Researcher: The binder is a nanobody covering a patch of helix and loop on a bacterial peptidase M15. Numbering runs sequentially along each chain, not by an antibody scheme.

Target: MGDLSKDFSRNEFSCKCGCGLDDVNPALITVLQDLRDWFRQPVTINSGCRCYDHNEAVQKKANPNYIANSSKSQHMLCAAADIVVKGISAGEVSRHLDIQYPNQCGIGSYNSFTHIDVRQRKARW

Starting binder: QVQLQESGGGLVQPGGSLRLSCAASGDISKFKLHGWYRQSPGKQRELVATIFSSGSTFHVYSVKGRFTISRENAKNAWYLQMNSLKPEDTGVYYCHALKGVFDESWGQGTQVTVSS

Computed backbone of the complex, before any changes:
């Protein structure tokens, strides 16, 4: 049993820089628990909360032309997670989430993981 | 759609306590979660605490150990016990509930003011 839901604990979402940021948005936990119940496979949280400094470092690494302080990442709001569902492709995970939340959420499909955030306005990539 | 009404706010000195109540107009036992948010002057509304349908609770770091969320399904109500209050806790407190991830209800808010 997780300390937030059946399958998810607060420490899985902590900022990877070690600063302790882990104030995860409860709606995100609800989304992930529903996803876990649907696929009936373990869900790994590759990235959850990101503090300002850590998010800037991630953005700079991903884009050499990144302009400082320009990110509006939902990870900084603790409202996003980058996830892997065991045995399920990132594309299949993203399609499922898109069907469940056709008018909301940010959903990004990458080769090895899926990004999900609980923003009110639909975003897809 | 369930209607929510907060009560229990007010003016209190630093170190004091308040208990906020949220009364719902209907059955709350099937909701995914119930919670409390607050909005300080000039700032965005922020999460304070959540109680999930499982009974598990979540408190943001700034209130952990000082605030306690609880729920009474039989009374269609949930509460926020606020102890060791600080001036930075000042704001409008809103109760919140999710029936579905984007099927949410909000109260109108109750003012909490902590000043010496």
């Amino acid at each position: 049993m997780g300390d937030l839901s059946k399958d998810f604990s607060r420490n899985e979402f902590s900022c990877k820089c070690g600063c302790g940021l882990d104030d995860v948005n409860p709606a995100l936990i609800t989304v992930l628990q529903d996803l876990r119940d649907w696929f009936r496979q373990p869900v790994t949280i590759n990235s959850g909360c990101r503090c300002y400094d850590h998010n800037e470092a991630v953005q700079k690494k991903a884009n050499p032309n990144y302009i400082a302080n320009s990110s509006k990442s939902q990870h900084m709001l603790c409202a996003a997670a980058d996830i892997v569902v065991k045995g399920i492709s990132a594309g299949e995970v993203s399609r499922h989430l898109d069907i469940q939340y056709p008018n909301q959420c940010g959903i990004g499909s990458y080769n090895s993981f899926t990004h999900i955030d609980v923003r009110q306005r639909k975003a897809r990539w | 759609q369930v209607q929510l009404q907060e009560s229990g706010g007010g003016l209190v000195q630093p170190g004091g306590s308040l208990r906020l109540s949220c009364a719902a107009s209907g059955d709350i036992s099937k909701f995914k979660l119930h919670g409390w948010y607050r909005q300080s002057p000039g700032k965005q509304r922020e999460l304070v605490a959540t109680i999930f349908s499982s009974g598990s609770t979540f408190h943001v770091y700034s209130v952990k150990g000082r605030f306690t969320i609880s729920r009474e399904n039989a009374k269609n109500a949930w509460y926020l016990q606020m102890n060791s209050l600080k001036p930075e806790d000042t704001g409008v407190y809103y109760c919140h509930a999710l029936k579905g991830v984007f099927d949410e209800s909000w109260g109108q808010g109750t003012q909490v003011t902590v000043s010496s």

What lies under it?

Modeller: All structures and binding effects here come from computer prediction, not laboratory measurement. The binder's CDR2 and neighbouring framework cover the target's Leu4, Arg10, Asp23, Val24, Pro26 and Ile29. CDR1 meets Pro26, Thr30 and Asp34, while CDR3 runs from Ala27 and Val31 to Tyr101, Gln104, Cys105 and Val118. Each trial mutates the best binder so far, the parent.

Researcher: Does aspartate 103 to arginine cost us any binding?

Modeller: Yes, binding is predicted to fall. Asp103 in CDR3 has no lasting contact with the target, and the variant cannot be placed reliably. The charge reverses, but the contacts don't explain the loss.

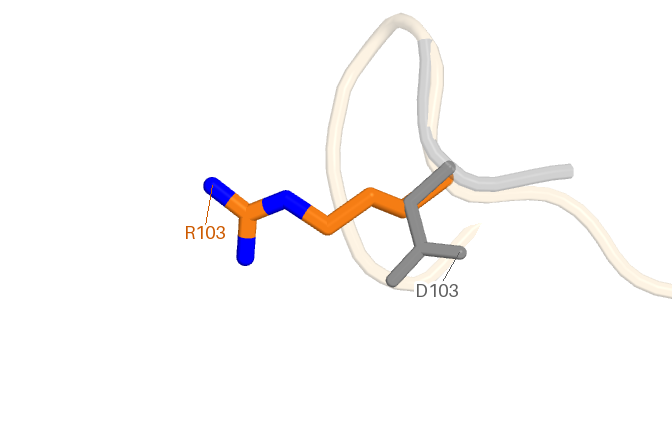
Aspartate 103 to arginine, with the old side chain gray and the new one orange; target residues, blue in these close-ups, are too distant to appear. These views use one predicted model apiece and draw its polar contacts as dashes; the text goes by what most predictions agree on, which may be fewer bonds.

Researcher: Which binds more strongly, phenylalanine 102 to tryptophan or the parent?

Modeller: The parent, in the prediction. Phe102 in CDR3 nestles against the target's Tyr101, Gln104, Cys105 and Val118. With tryptophan no dependable arrangement emerges, perhaps because its double ring is too large for that space.

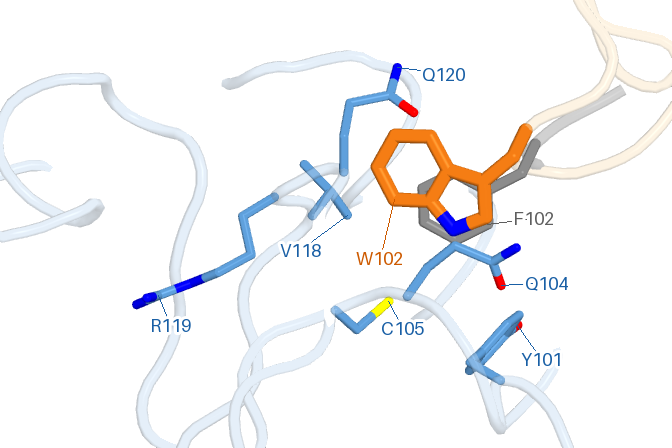
Phenylalanine 102 to tryptophan, with the target's Tyr101, Gln104, Cys105 and Val118.

Researcher: How would you categorise phenylalanine 52 to leucine?

Modeller: As predicted to reduce affinity. Phe52 in CDR2 rests on the target's Pro26 and Ile29, and the variant's position is uncertain. Leucine is still hydrophobic, so the flat ring itself probably matters: aromatic faces stack well on proline.

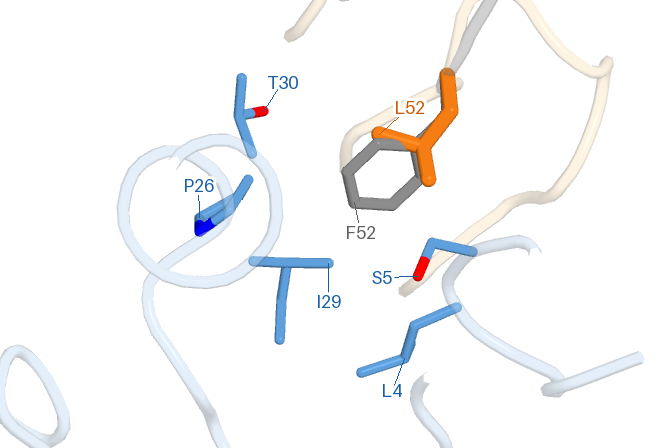
Phenylalanine 52 to leucine, overlaid on the parent's pose, with the target's Leu4, Pro26 and Ile29.

Researcher: Should I prioritize phenylalanine 58 to lysine together with valine 101 to phenylalanine?

Modeller: No, expected binding falls. Phe58 in CDR2 covers the target's Leu4, Arg10, Asp23 and Val24, while Val101 in CDR3 touches its Thr30, Val31 and Tyr101. The variant has no trustworthy placement. Lysine might repel Arg10, or the new ring might crowd the helix; this trial cannot separate them.

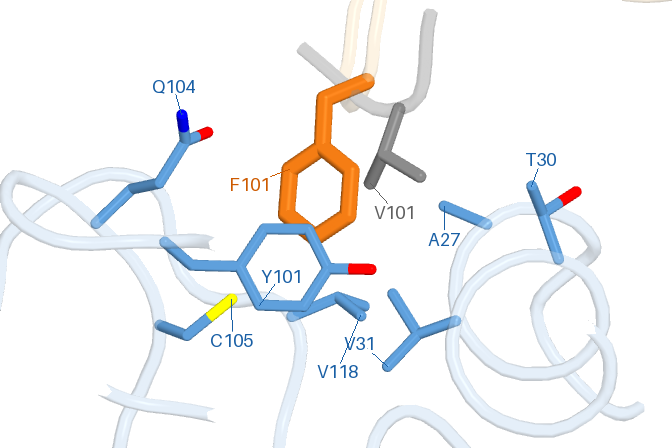
Valine 101 to phenylalanine, with the target's Thr30, Val31 and Tyr101.

Researcher: Is binding preserved, improved or reduced by leucine 98 to tyrosine?

Modeller: Reduced, as modelled. Leu98 in CDR3 sits against the target's small Ala27, and with tyrosine the complex is poorly defined. The helix may pass too close for a long, rigid ring.

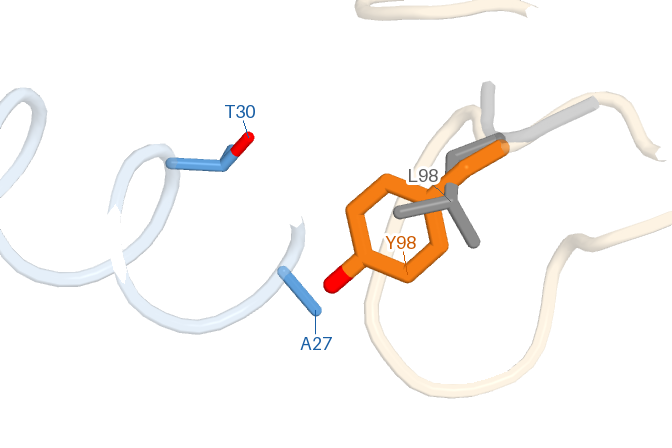
Leucine 98 to tyrosine, overlaid on the parent's pose, with the target's Ala27 and Thr30.

Researcher: Would you expect phenylalanine 58 to asparagine to loosen the hold?

Modeller: Yes, the predicted hold loosens, and no clear binding geometry remains. A short polar amide is probably a poor replacement for a ring covering the target's nonpolar Leu4 and Val24.

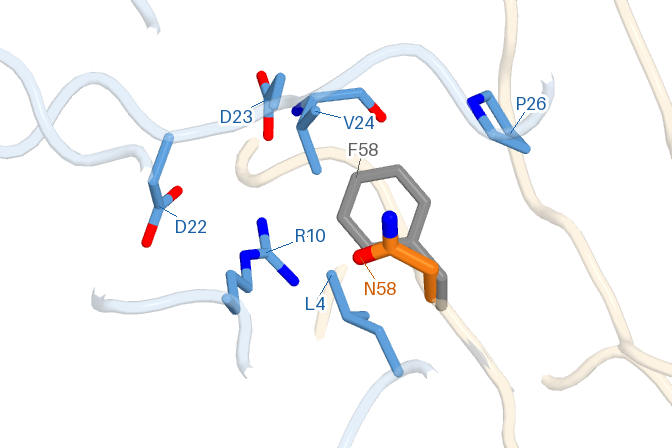
Phenylalanine 58 to asparagine, overlaid on the parent's pose, with the target's Leu4, Arg10, Asp23 and Val24.

Researcher: Is there a cost to phenylalanine 58 to leucine combined with glutamate 104 to glutamine?

Modeller: No, predicted binding gains greatly, and this becomes the parent. Leu58 keeps contact with the target's Leu4, Arg10 and Val24 but leaves Asp23. The binder's residue 104, in CDR3, only grazes the target's Gln120 before and after. A smaller hydrophobic group may fit better, or removing a negative charge may help; neither mutation can take the credit alone.

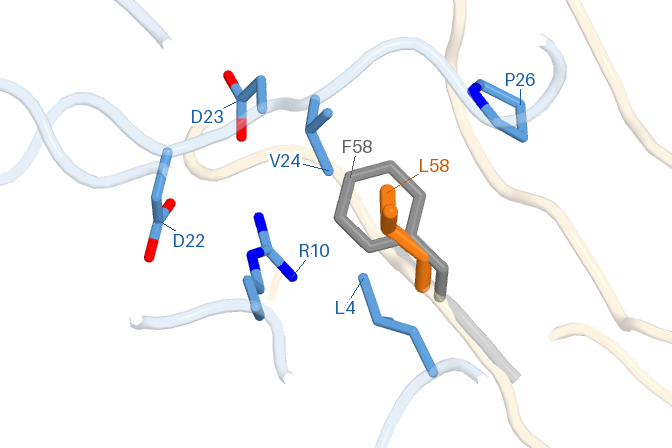
Phenylalanine 58 to leucine, with the target's Leu4, Arg10, Asp23 and Val24.

Researcher: Rank lysine 32 to arginine plus phenylalanine 52 to tyrosine against that parent.

Modeller: The parent is predicted to bind far more strongly. Lys32 in CDR1 lies along the target's Thr30 and forms a salt bridge with Asp34, while Phe52 now touches Leu4 as well as Pro26 and Ile29. The variant cannot be positioned with confidence. Arginine's broader tip or tyrosine's hydroxyl could be responsible, or both.

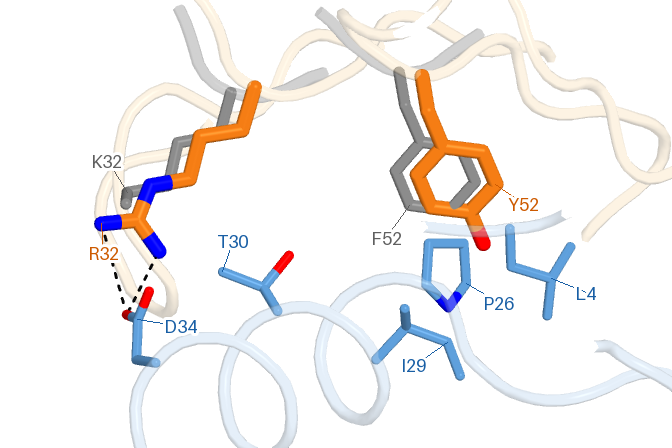
Lysine 32 to arginine and phenylalanine 52 to tyrosine, with the target's Leu4, Pro26, Ile29, Thr30 and Asp34.

Researcher: Which category fits valine 101 to proline?

Modeller: Affinity-enhancing, by prediction, so it is carried forward. Pro101 stays against the target's Val31 and Tyr101 but gives up Thr30, and the binder's Leu58 slips off Val24. Those contacts don't explain a gain. Proline restricts the backbone, so it may hold CDR3 in a suitable shape.

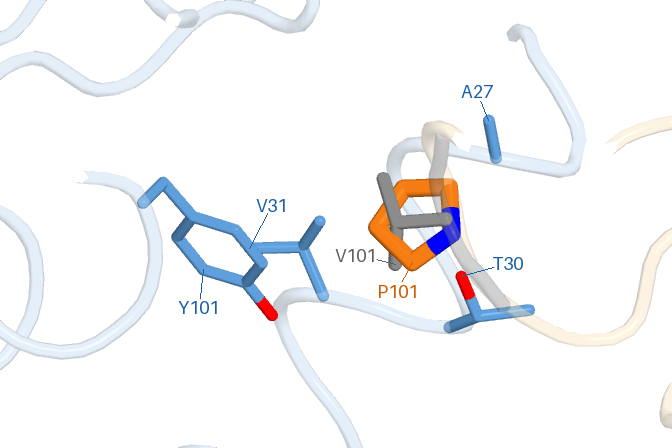
Valine 101 to proline, with the target's Thr30, Val31 and Tyr101.

Researcher: Does phenylalanine 102 to tyrosine deserve priority?

Modeller: No, computed binding drops sharply. The parent's Phe102 is surrounded by the target's Tyr101, Gln104, Cys105, Val118 and Gln120, whereas the variant finds no convincing fit. Taken with tryptophan, this suggests a snug site with little room even for a hydroxyl.

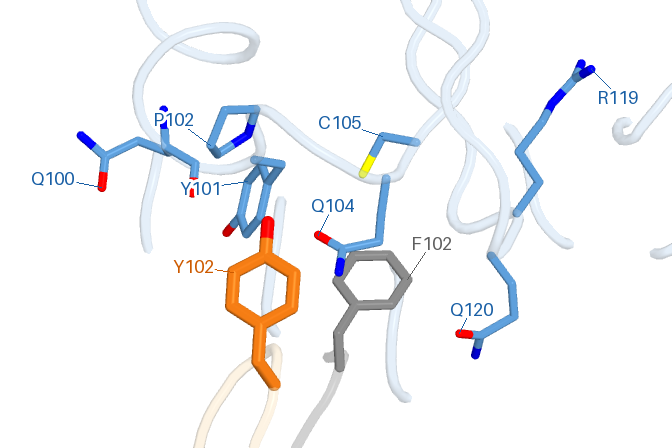
Phenylalanine 102 to tyrosine, overlaid on the parent's pose, with the target's Tyr101, Gln104, Cys105 and Gln120.

Researcher: Does leucine 58 to tyrosine preserve, improve or reduce binding?

Modeller: It greatly reduces predicted binding. Tyr58 still lies against the target's Leu4 and Arg10, and adds hydrogen bonds to Arg10 and Asp23. However, the backbone hydrogen bonds from the binder's His59 to Arg10 and Tyr61 to Asp23 disappear, as does Ser56's contact with Leu4. The new bonds seem to come at the expense of a better arrangement.

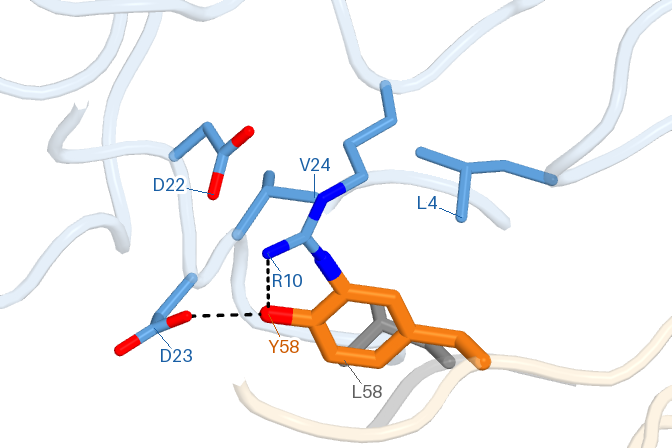
Leucine 58 to tyrosine, with the target's Leu4, Arg10 and Asp23.

Researcher: Would leucine 58 to asparagine weaken the grip?

Modeller: Yes, considerably, in the model. Leucine's contacts with the target's Leu4 and Arg10 give way to an uncertain complex. Asparagine is similar in size, which points to polarity as the problem.

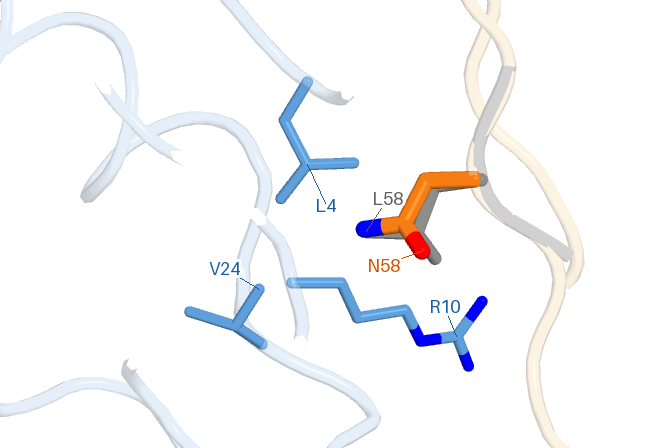
Leucine 58 to asparagine, overlaid on the parent's pose, with the target's Leu4, Arg10 and Val24.

Researcher: Do we lose anything with phenylalanine 52 to aspartate?

Modeller: Yes, a great deal of predicted binding, and the placement becomes unreliable. The target's Leu4, Pro26 and Ile29 suit a nonpolar ring. A carboxylate there would presumably shed water with no compensating partner.

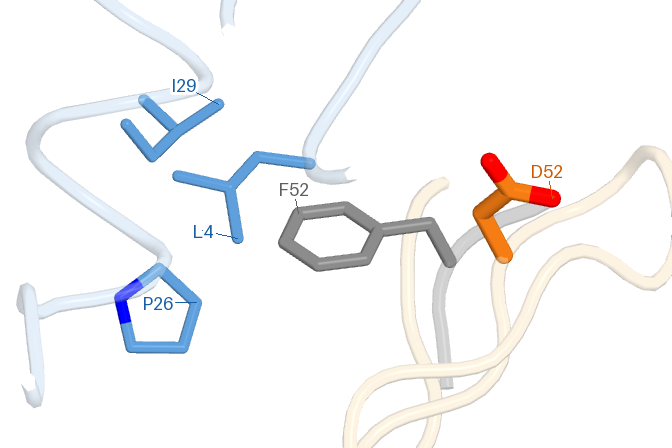
Phenylalanine 52 to aspartate, with the target's Leu4, Pro26 and Ile29.

Researcher: How does proline 101 to methionine rank against the parent?

Modeller: The parent's computed binding is much stronger. Pro101 fits against the target's Val31 and Tyr101, while methionine yields no settled arrangement. Since valine also fits, this spot probably prefers a compact side chain to a long, flexible one.

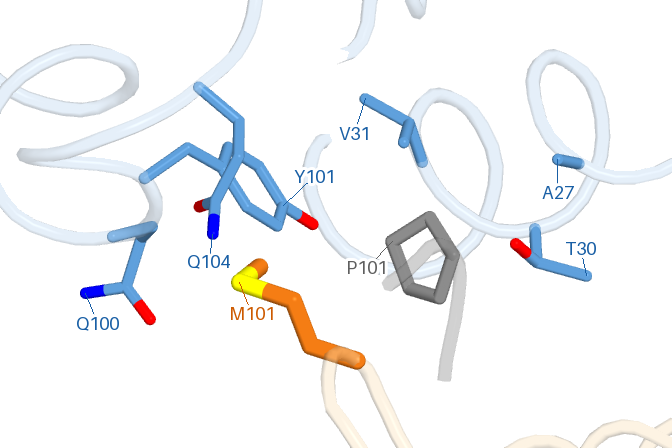
Proline 101 to methionine, overlaid on the parent's pose, with the target's Val31 and Tyr101.

Researcher: How do you classify serine 56 to glycine?

Modeller: As predicted to enhance affinity, making it the new parent. Ser56 in CDR2 leans on the target's Leu4, whereas Gly56 only brushes Asp3 and Leu4. The gains appear elsewhere: the binder's Ser54 hydrogen-bonds to the Leu4 backbone and touches Ser5, and its Leu33 reaches Thr30. Glycine may let the loop turn more easily and settle closer.

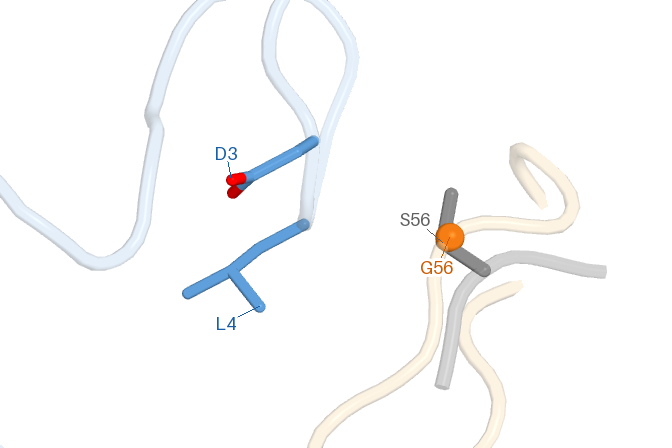
Serine 56 to glycine, with the target's Asp3 and Leu4.

Researcher: Should leucine 58 to aspartate be a priority?

Modeller: No, expected binding falls steeply. In this parent Leu58 touches the target's Leu4, Arg10 and Val24. Asp58 keeps Leu4 and forms a salt bridge with Arg10, but loses Val24. The binder's His59 also loses its backbone bond to Arg10, Thr50 leaves Pro26, and Val60 leaves Asp23. The charge pair apparently cannot repay the disrupted packing.

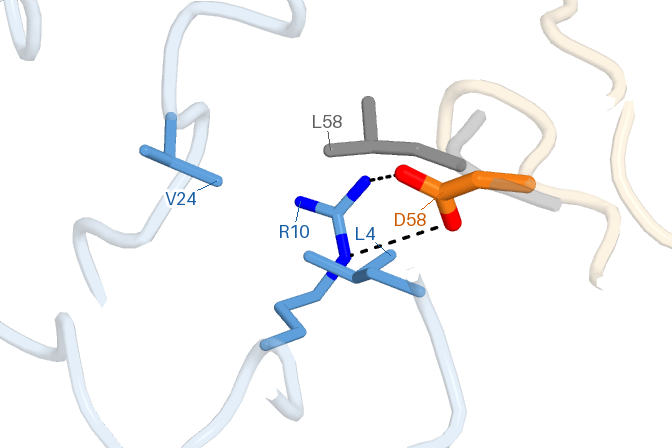
Leucine 58 to aspartate, with the target's Leu4, Arg10 and Val24.

Researcher: Is binding maintained, raised or lowered by leucine 33 to phenylalanine?

Modeller: Lowered substantially, according to the prediction. Either residue at this CDR1 position touches the target's Pro26 and Thr30, but with phenylalanine the binder's Ser54 parts from Ser5 and its Leu98 from Thr30. The larger ring may prop the surfaces apart.

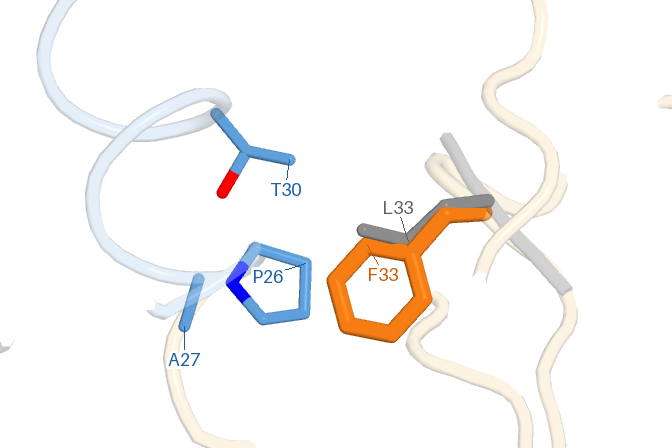
Leucine 33 to phenylalanine, with the target's Pro26, Ala27 and Thr30.

Researcher: Do you expect threonine 57 to isoleucine to loosen the hold?

Modeller: No, the modelled hold is about the same, so the parent stays. Both side chains at this CDR2 position merely skim the target's Asp3 and Leu4, which may be why the swap matters little, although the binder's Leu33 loses Thr30.

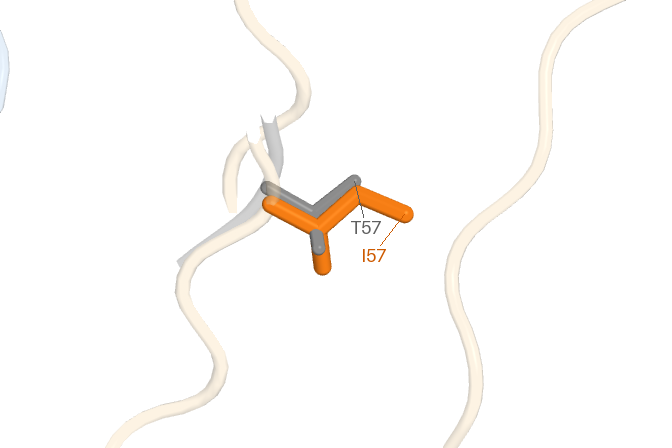
Threonine 57 to isoleucine, with no target residue near enough to be drawn.

Researcher: Which design comes out best overall?

Modeller: The one combining phenylalanine 58 to leucine, glutamate 104 to glutamine, valine 101 to proline and serine 56 to glycine. It is predicted to bind far better than the start, with a confidently modelled interface.

Final binder: QVQLQESGGGLVQPGGSLRLSCAASGDISKFKLHGWYRQSPGKQRELVATIFSSGGTLHVYSVKGRFTISRENAKNAWYLQMNSLKPEDTGVYYCHALKGPFDQSWGQGTQVTVSS

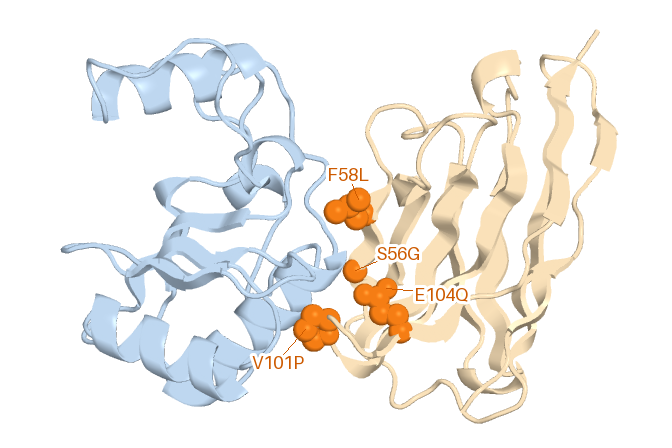
The whole final complex, with the target pale blue, the binder pale orange and side chains that differ from the start as orange spheres.

Researcher: So what does this target want from a binder?

Modeller: The predictions favor closely fitted nonpolar side chains. They favor phenylalanine at binder position 52, over the target's Leu4, Pro26 and Ile29, and at 102, between its Tyr101 and Val118. Leucine suits position 58, beside Leu4, Arg10 and Val24, and positions 33 and 98, against the helix. Compact proline suits 101, and glycine suits 56.

The favored design also keeps the salt bridge from its Lys32 to the target's Asp34, and backbone hydrogen bonds linking its Ser54, His59 and Tyr61 to Leu4, Arg10 and Asp23 respectively.

The predictions argue against extra bulk at binder positions 33, 98, 101 and 102, leucine or aspartate at 52, and arginine at 103. They also disfavor polar or charged groups at 58, even ones that form an attractive new bond, since neighbouring contacts can be lost in exchange.